Student: This site has a lone tryptophan among its histidines, prolines and positively charged side chains. It belongs to a protein-tyrosine-phosphatase from Flavonifractor, and the binder is a 65-residue minibinder.

The target sequence is: MTDSHTHILPGMDDGARDVETSLELLRMEREQGVDRVVFTPHFYREKEDVSSFLSRRCEALSRLEAAAAQLPARERVALPRWELGAEVAWMPNLADREELKDLCLGQSNYFLLELPFTPWRDQMISQLYELLGRGQFIPVIAHLDRYWDKQRKEQIEQLLHLGVPIQLSANILLKFFSRRKALQMIQQGQIFLLASDCHSLHHRPPNLGPAVKVVARKLGWRQARRLCRWAEDVSSKREEL

The starting binder is: MREYTPEEERLIRRAERAADEYNRINAEVERAEERGDDEASIERLERKARRAFRRLVRSFMAIPF

This is the structural model for those sequences.
């Protein structure tokens, strides 16, 4: 099982602060049946250029790899495998950004996109349409559930009609009174994957395993399998034509 | 959807209660941080939340599907 949205790399963002925390988060992922993770630290173009971000990400990965190499072999092989990506914050002229090639999930042409938490503008929807029309990079909309109370219903519907892949936060499925809408959207085929968006050991922990079990319980194994397959596919290497 | 055995139903109910318990304790941590409670009190709540979360994970992973 793949967790395609994590803040596990040490010192990159508001996620793991150090390599010890990173290793514990990876153990928590493995305990839940997650054997592959994608590291997706926040990328804010207004704060740094892509070159600086890639350098910091490489250094953070090297620190994690060095710490993992110090573990006994039995503990090292018990960790998930990992790949690199980014959680790309919305930016103007997204369709023209050649740097997206360096921000995709693993070796894919998918990237995680965090939309604004301010009211969405019509130009955002049209720029997403333009990006899709170019057919080069495919946005996966991060944690759509976080926008349900922040955006107009009509704008959410416009976004869904674009046909972009949608990621829901795993934690919404563990909230008994709040998960009804998430389950309805999954049942209707509107959700491509679940991911933890994990940041910490207890406040925002890895929780994908339990969330997938809720989907299997409520909607059946076919729906749970579909979401797991899509989570794997959006971060997998594409076959040559 | 398949029918669940009585044992499976029992395990599911246990897991759902563990999720409710964790969510309640984690909300207490968030409120304590927002109030600016003392560090020792927050650390005690965080340890409680961590134990509740471990129970949540074990309970769900014990379900045989």

Tutor: The binder meets the site with two helices and both tails. Every structure and outcome here is a model's prediction, with no experiment behind it. Each trial changes the best design so far, the incumbent.

Student: Take E16Q, in the binder's first helix. E16 forms a salt bridge with the target's R179.

Tutor: The variant is far inferior by the score, and no reliable complex emerges. Glutamine keeps the shape but drops the charge, which suggests that the charge pairing matters.

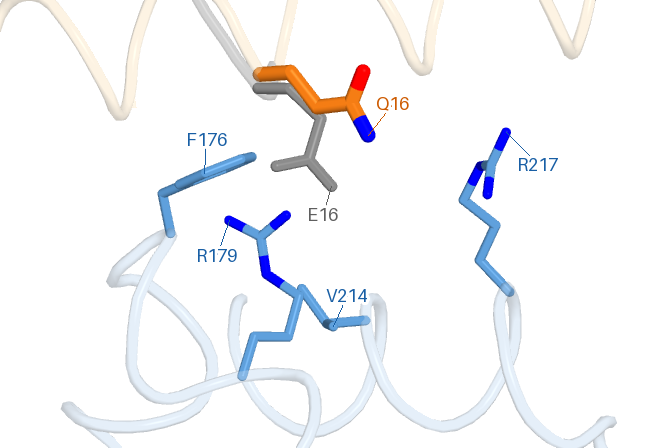
E16Q near the target's F176, R179, V214 and R217, with the old side chain gray, the new one orange and target residues blue. Here and below, any dashes link polar atoms that lie close in one sampled model; the description keeps to bonds found in a majority of the models.

Student: What about E46D, in the second helix? E46 lies against the target's H202 and hydrogen-bonds to it.

Tutor: The score is essentially level, so the incumbent stays. Aspartate keeps both contacts, and the binder's R50 gains a salt bridge with the target's E24. A shorter acid seems to serve equally well.

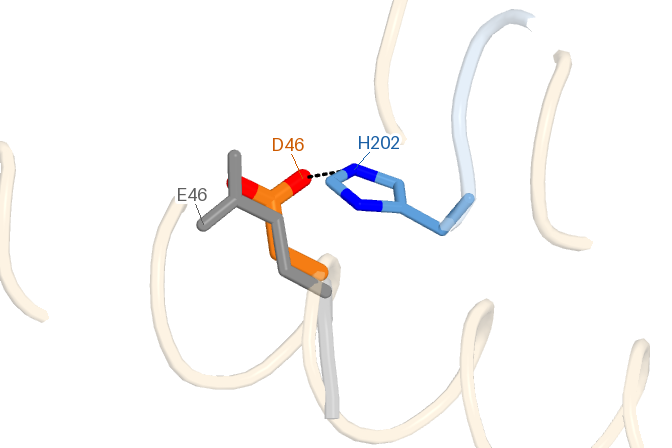
E46D beside the target's H202.

Student: In the first helix, E30 rests on the target's H203. How does E30I fare?

Tutor: By the score it is far inferior, with no dependable placement of the binder. A branched hydrocarbon may make a poor neighbor for this polar histidine.

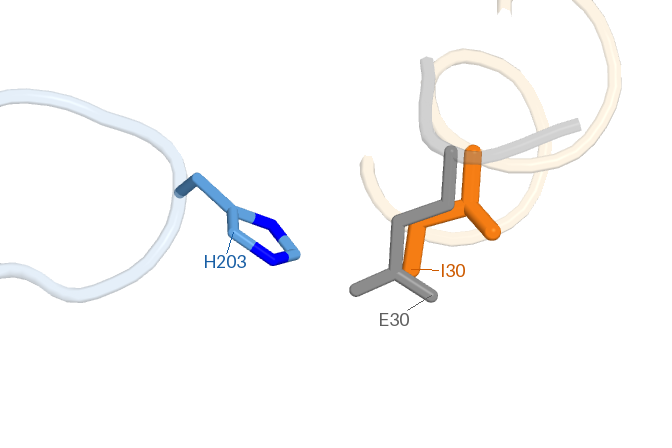
E30I beside the target's H203.

Student: N23, on that same helix, hydrogen-bonds to the backbone of the target's L174. And N23H?

Tutor: That swap is also far inferior by the score, leaving the binding mode uncertain. The larger ring may be unable to reproduce the amide's hydrogen bond.

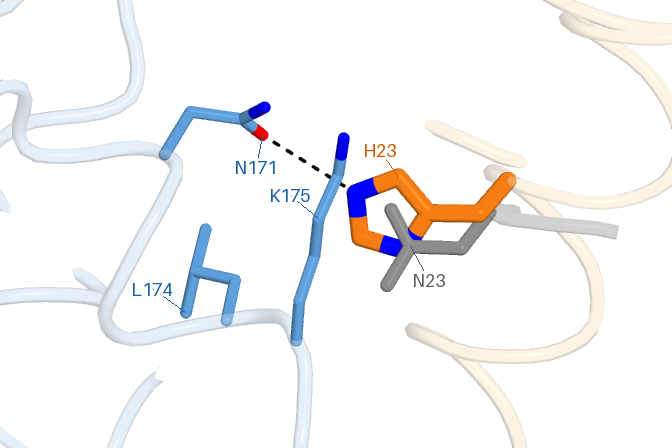
N23H with the target's N171, L174 and K175.

Student: How about E46Q, where the glutamate touches and hydrogen-bonds to the target's H202?

Tutor: It is superior by the score and becomes the incumbent. Glutamine makes the same contacts, so they don't explain the gain. Since aspartate changes little, removing the charge may be what helps.

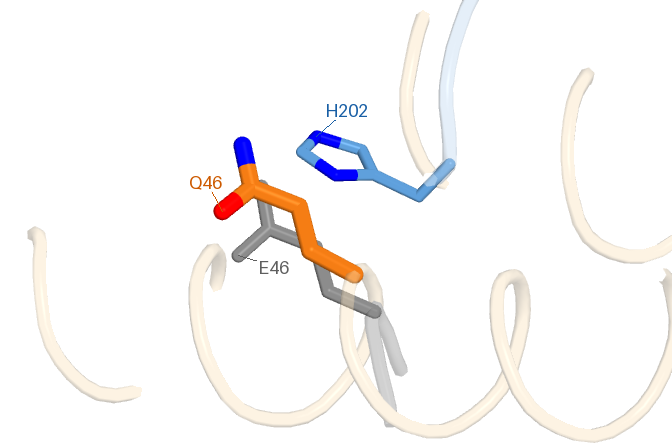
E46Q beside the target's H202.

Student: What does N23E do, replacing the amide that bonds to the target's L174 backbone?

Tutor: It comes out inferior by the score. Glutamate leans on the target's K175 without that bond, and the binder's F53 loses touch with the target's P206. A carboxylate cannot donate a hydrogen bond, and its extra reach may shift the fit.

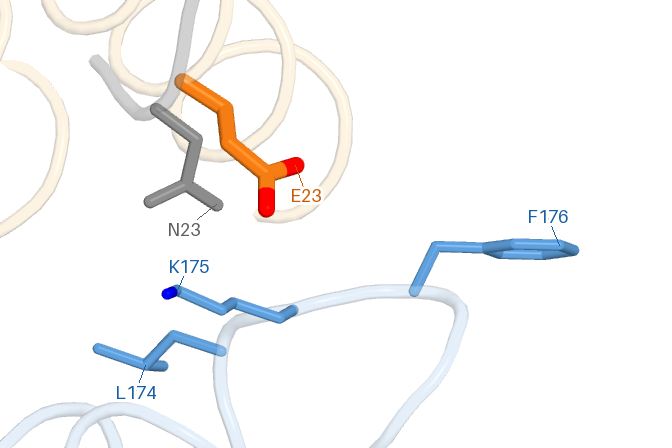
N23E with the target's L174, K175 and F176.

Student: F60, in the second helix, sits against the target's L174, P210 and V214. What happens with F60P?

Tutor: The result is far inferior by the score, and no convincing complex forms. Proline removes the broad ring from a hydrophobic patch and probably disturbs the helix too.

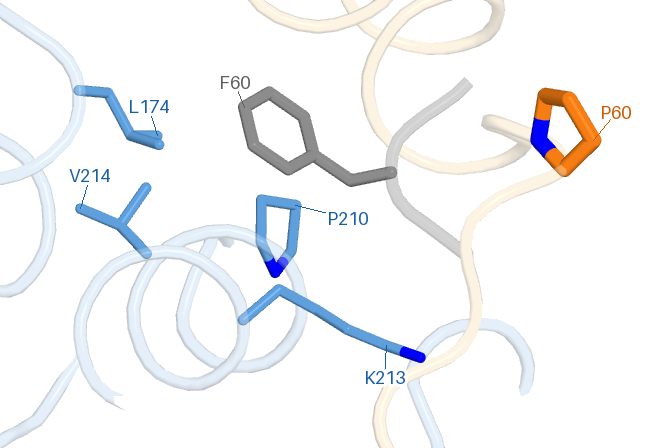
F60P overlaid on the incumbent's pose, with the target's L174, P210, K213 and V214.

Student: In the N-terminal tail, Y4 touches the target's R217 and hydrogen-bonds to its backbone. Does Y4Q change things?

Tutor: The two are about even by the score, and tyrosine stays. Glutamine still lies against R217 but lacks the hydrogen bond, so that bond appears dispensable.

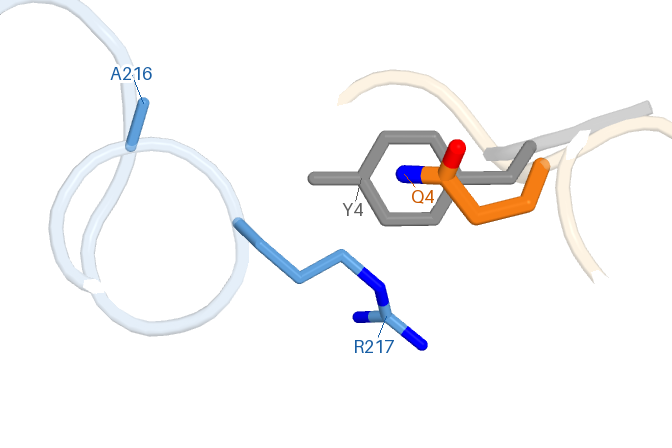
Y4Q with the target's A216 and R217.

Student: And N23M, again replacing the residue that bonds to the target's L174 backbone?

Tutor: Methionine is inferior by the score. It makes contact with the target's L174 and K175, but the hydrogen bond is gone. Three larger replacements now fall short, suggesting that a compact amide suits this spot.

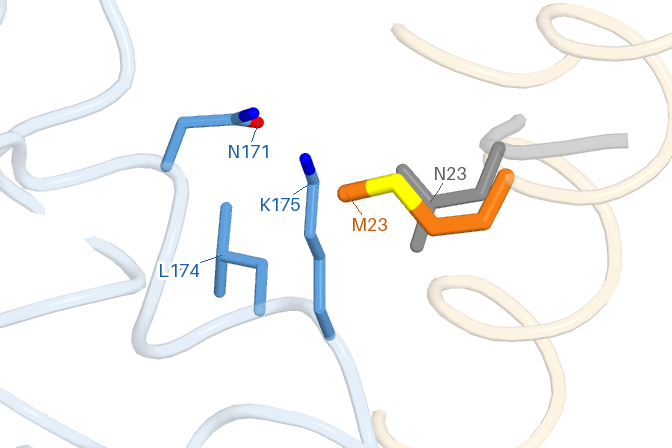
N23M with the target's N171, L174 and K175.

Student: On the second helix, F53 covers the target's M28, P205, P206 and N207. What about F53R?

Tutor: By the score, arginine is far inferior, and the binder has no trustworthy position. A long, charged chain probably cannot stand in for a flat ring against methionine and prolines.

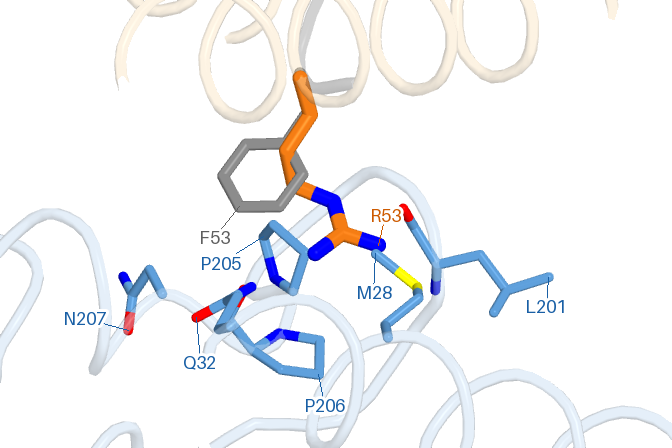
F53R overlaid on the incumbent's pose, with the target's M28, Q32, L201 and P205 to N207.

Student: Further along, M61 contacts the target's Q32, G209 and K213. How does M61A do?

Tutor: It is inferior by the score. Alanine only grazes K213, and although the binder's N26 now touches the target's H203 and bonds to its backbone, that doesn't compensate. Methionine's length likely fills space that a methyl group leaves empty.

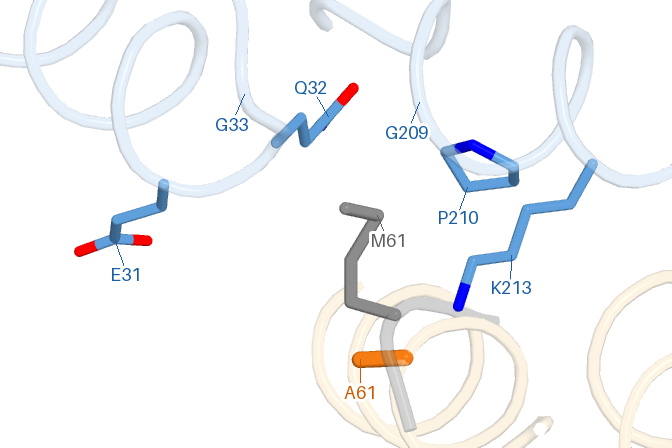
M61A with the target's E31 to G33, G209, P210 and K213.

Student: What of F60I, at the ring that meets the target's L174, P210 and V214?

Tutor: Isoleucine proves far inferior by the score, with no credible docking. Being hydrophobic is apparently not enough. Together with proline, this points to a need for phenylalanine's size and shape.

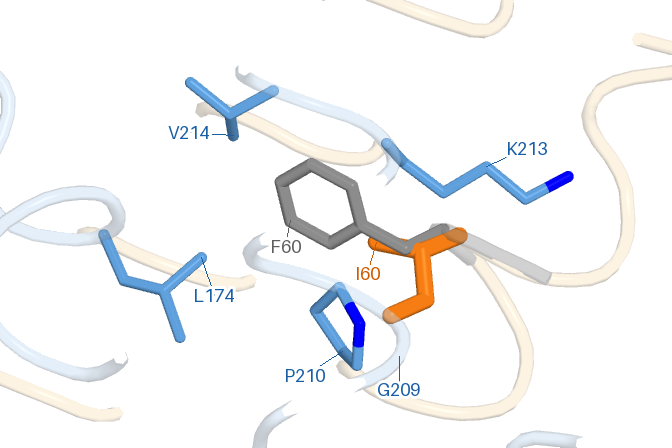
F60I overlaid on the incumbent's pose, with the target's L174, G209, P210, K213 and V214.

Student: The binder's last residue, F65, lies on the target's A216 and R217, and its backbone bonds to K213. What does F65R bring?

Tutor: A design that is inferior by the score and sits differently on the target. The arginine forms a salt bridge with the target's D233 but presses against the like-charged R229. Positive charge may be unwelcome at the original spot, near K213 and R217.

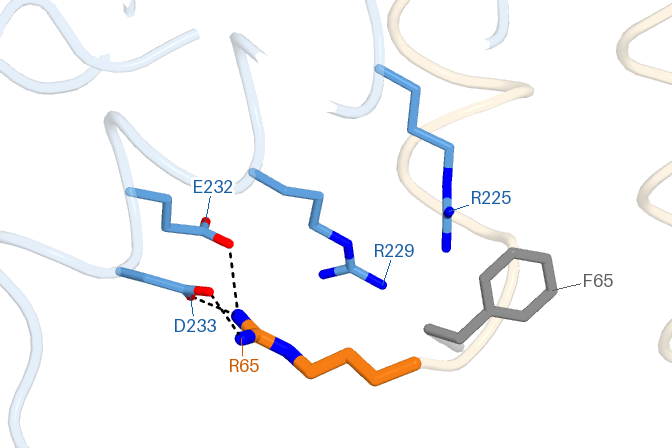
F65R with the target's R225, R229, E232 and D233, and the old binder overlaid on the variant's pose.

Student: In the first helix, N26 only brushes the target's H202 and H203. How does N26D turn out?

Tutor: Aspartate is superior by the score and joins Q46 in the incumbent. It hydrogen-bonds to H203, while the binder's Q46 loses its bond to H202. A carboxylate is a good acceptor for a histidine NH, which plausibly explains the gain.

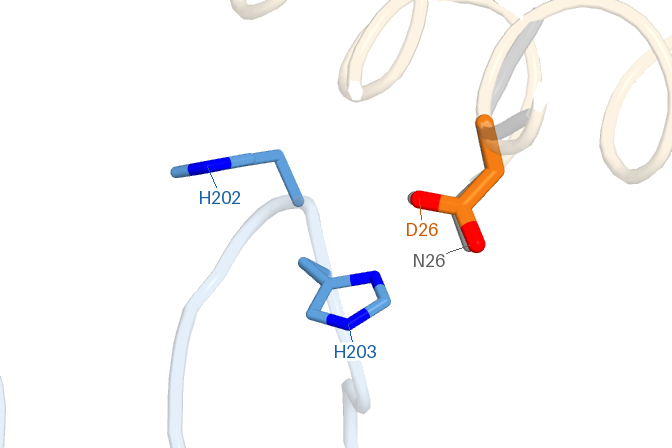
N26D with the target's H202 and H203.

Student: A19, also in the first helix, makes only faint contact with the target's L174. And A19M?

Tutor: The score hardly moves, so alanine stays. Methionine settles against L174, while the binder's F60 trades its L174 contact for one with the target's K213. The swap seems to redistribute packing more than add to it.

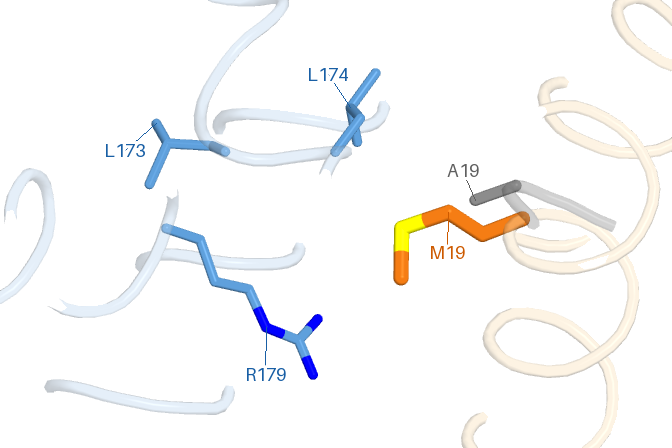
A19M with the target's L173, L174 and R179.

Student: What happens with F53H, where phenylalanine spans the target's M28, P205, P206 and N207?

Tutor: By the score it is superior, and it is carried forward. Histidine still rests on M28 and P205, and it hydrogen-bonds to N207 and the backbone of P206. The binder's L56 also reaches the target's L174. Unlike arginine, histidine keeps a compact ring, and its nitrogens probably satisfy the polar groups nearby.

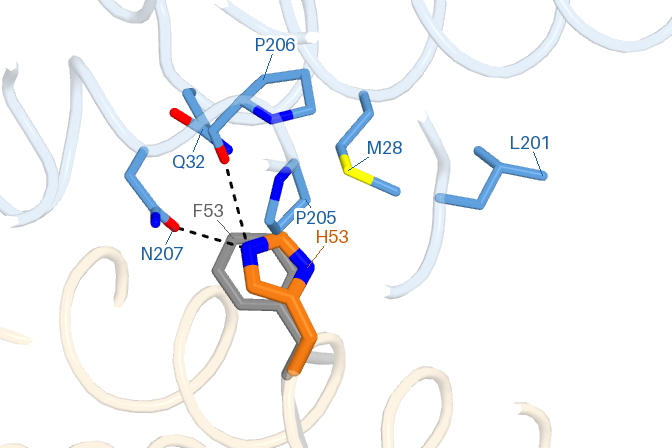
F53H with the target's M28, Q32, L201 and P205 to N207.

Student: And F65M? The phenylalanine touches the target's A216 and R217, with a backbone bond to K213.

Tutor: It is roughly tied by the score, so F65 remains. Methionine meets the target's tryptophan, W221, instead, and the binder's Y4 loses its bond to the R217 backbone. This tail seems to tolerate another hydrophobic residue better than it does arginine.

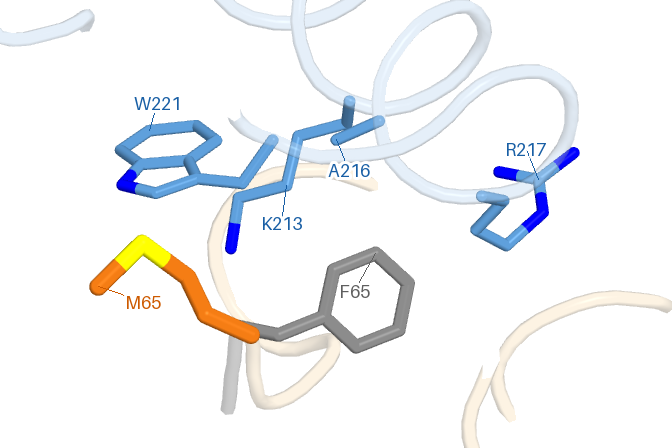
F65M with the target's K213, A216, R217 and W221.

Student: Which design is best overall?

Tutor: The one carrying E46Q, N26D and F53H. It is far superior to the start by the score, and its interface is predicted with confidence.

Its sequence is: MREYTPEEERLIRRAERAADEYNRIDAEVERAEERGDDEASIERLQRKARRAHRRLVRSFMAIPF

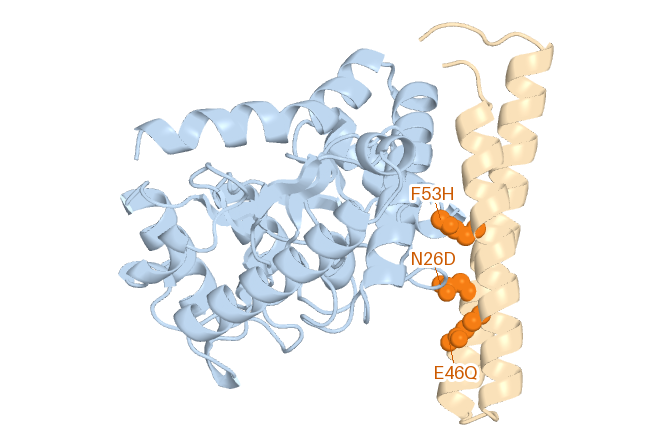
The final complex, with the target pale blue, the binder pale orange and side chains that differ from the start as orange spheres.

Student: So what does this target want from a binder?

Tutor: The predictions favor a hydrophobic center surrounded by well-matched polar contacts. The binder's F60 supplies a large ring for the target's L174, P210 and V214, with M61 reaching Q32, G209 and K213. At binder position 53, they favor a ring that can also hydrogen-bond, as histidine does to the target's N207 and P206 backbone.

On the first helix, they favor an acid at 16, which in the final design pairs with the target's R179 and R217, and a small amide at 23 for the L174 backbone. The binder's D26 and E30 both hydrogen-bond to the target's H203. Beside the target's H202, neutral glutamine at binder position 46 does better than either acid.

Student: And what should a design avoid?

Tutor: The predictions argue against neutralizing E16, enlarging N23, putting isoleucine at 30, replacing F60 with proline or isoleucine, trimming M61 to alanine, and placing arginine at 53 or 65. Binder positions 4 and 19 look more forgiving, as does 65 when it stays hydrophobic, though the swaps tried there bring no predicted gain.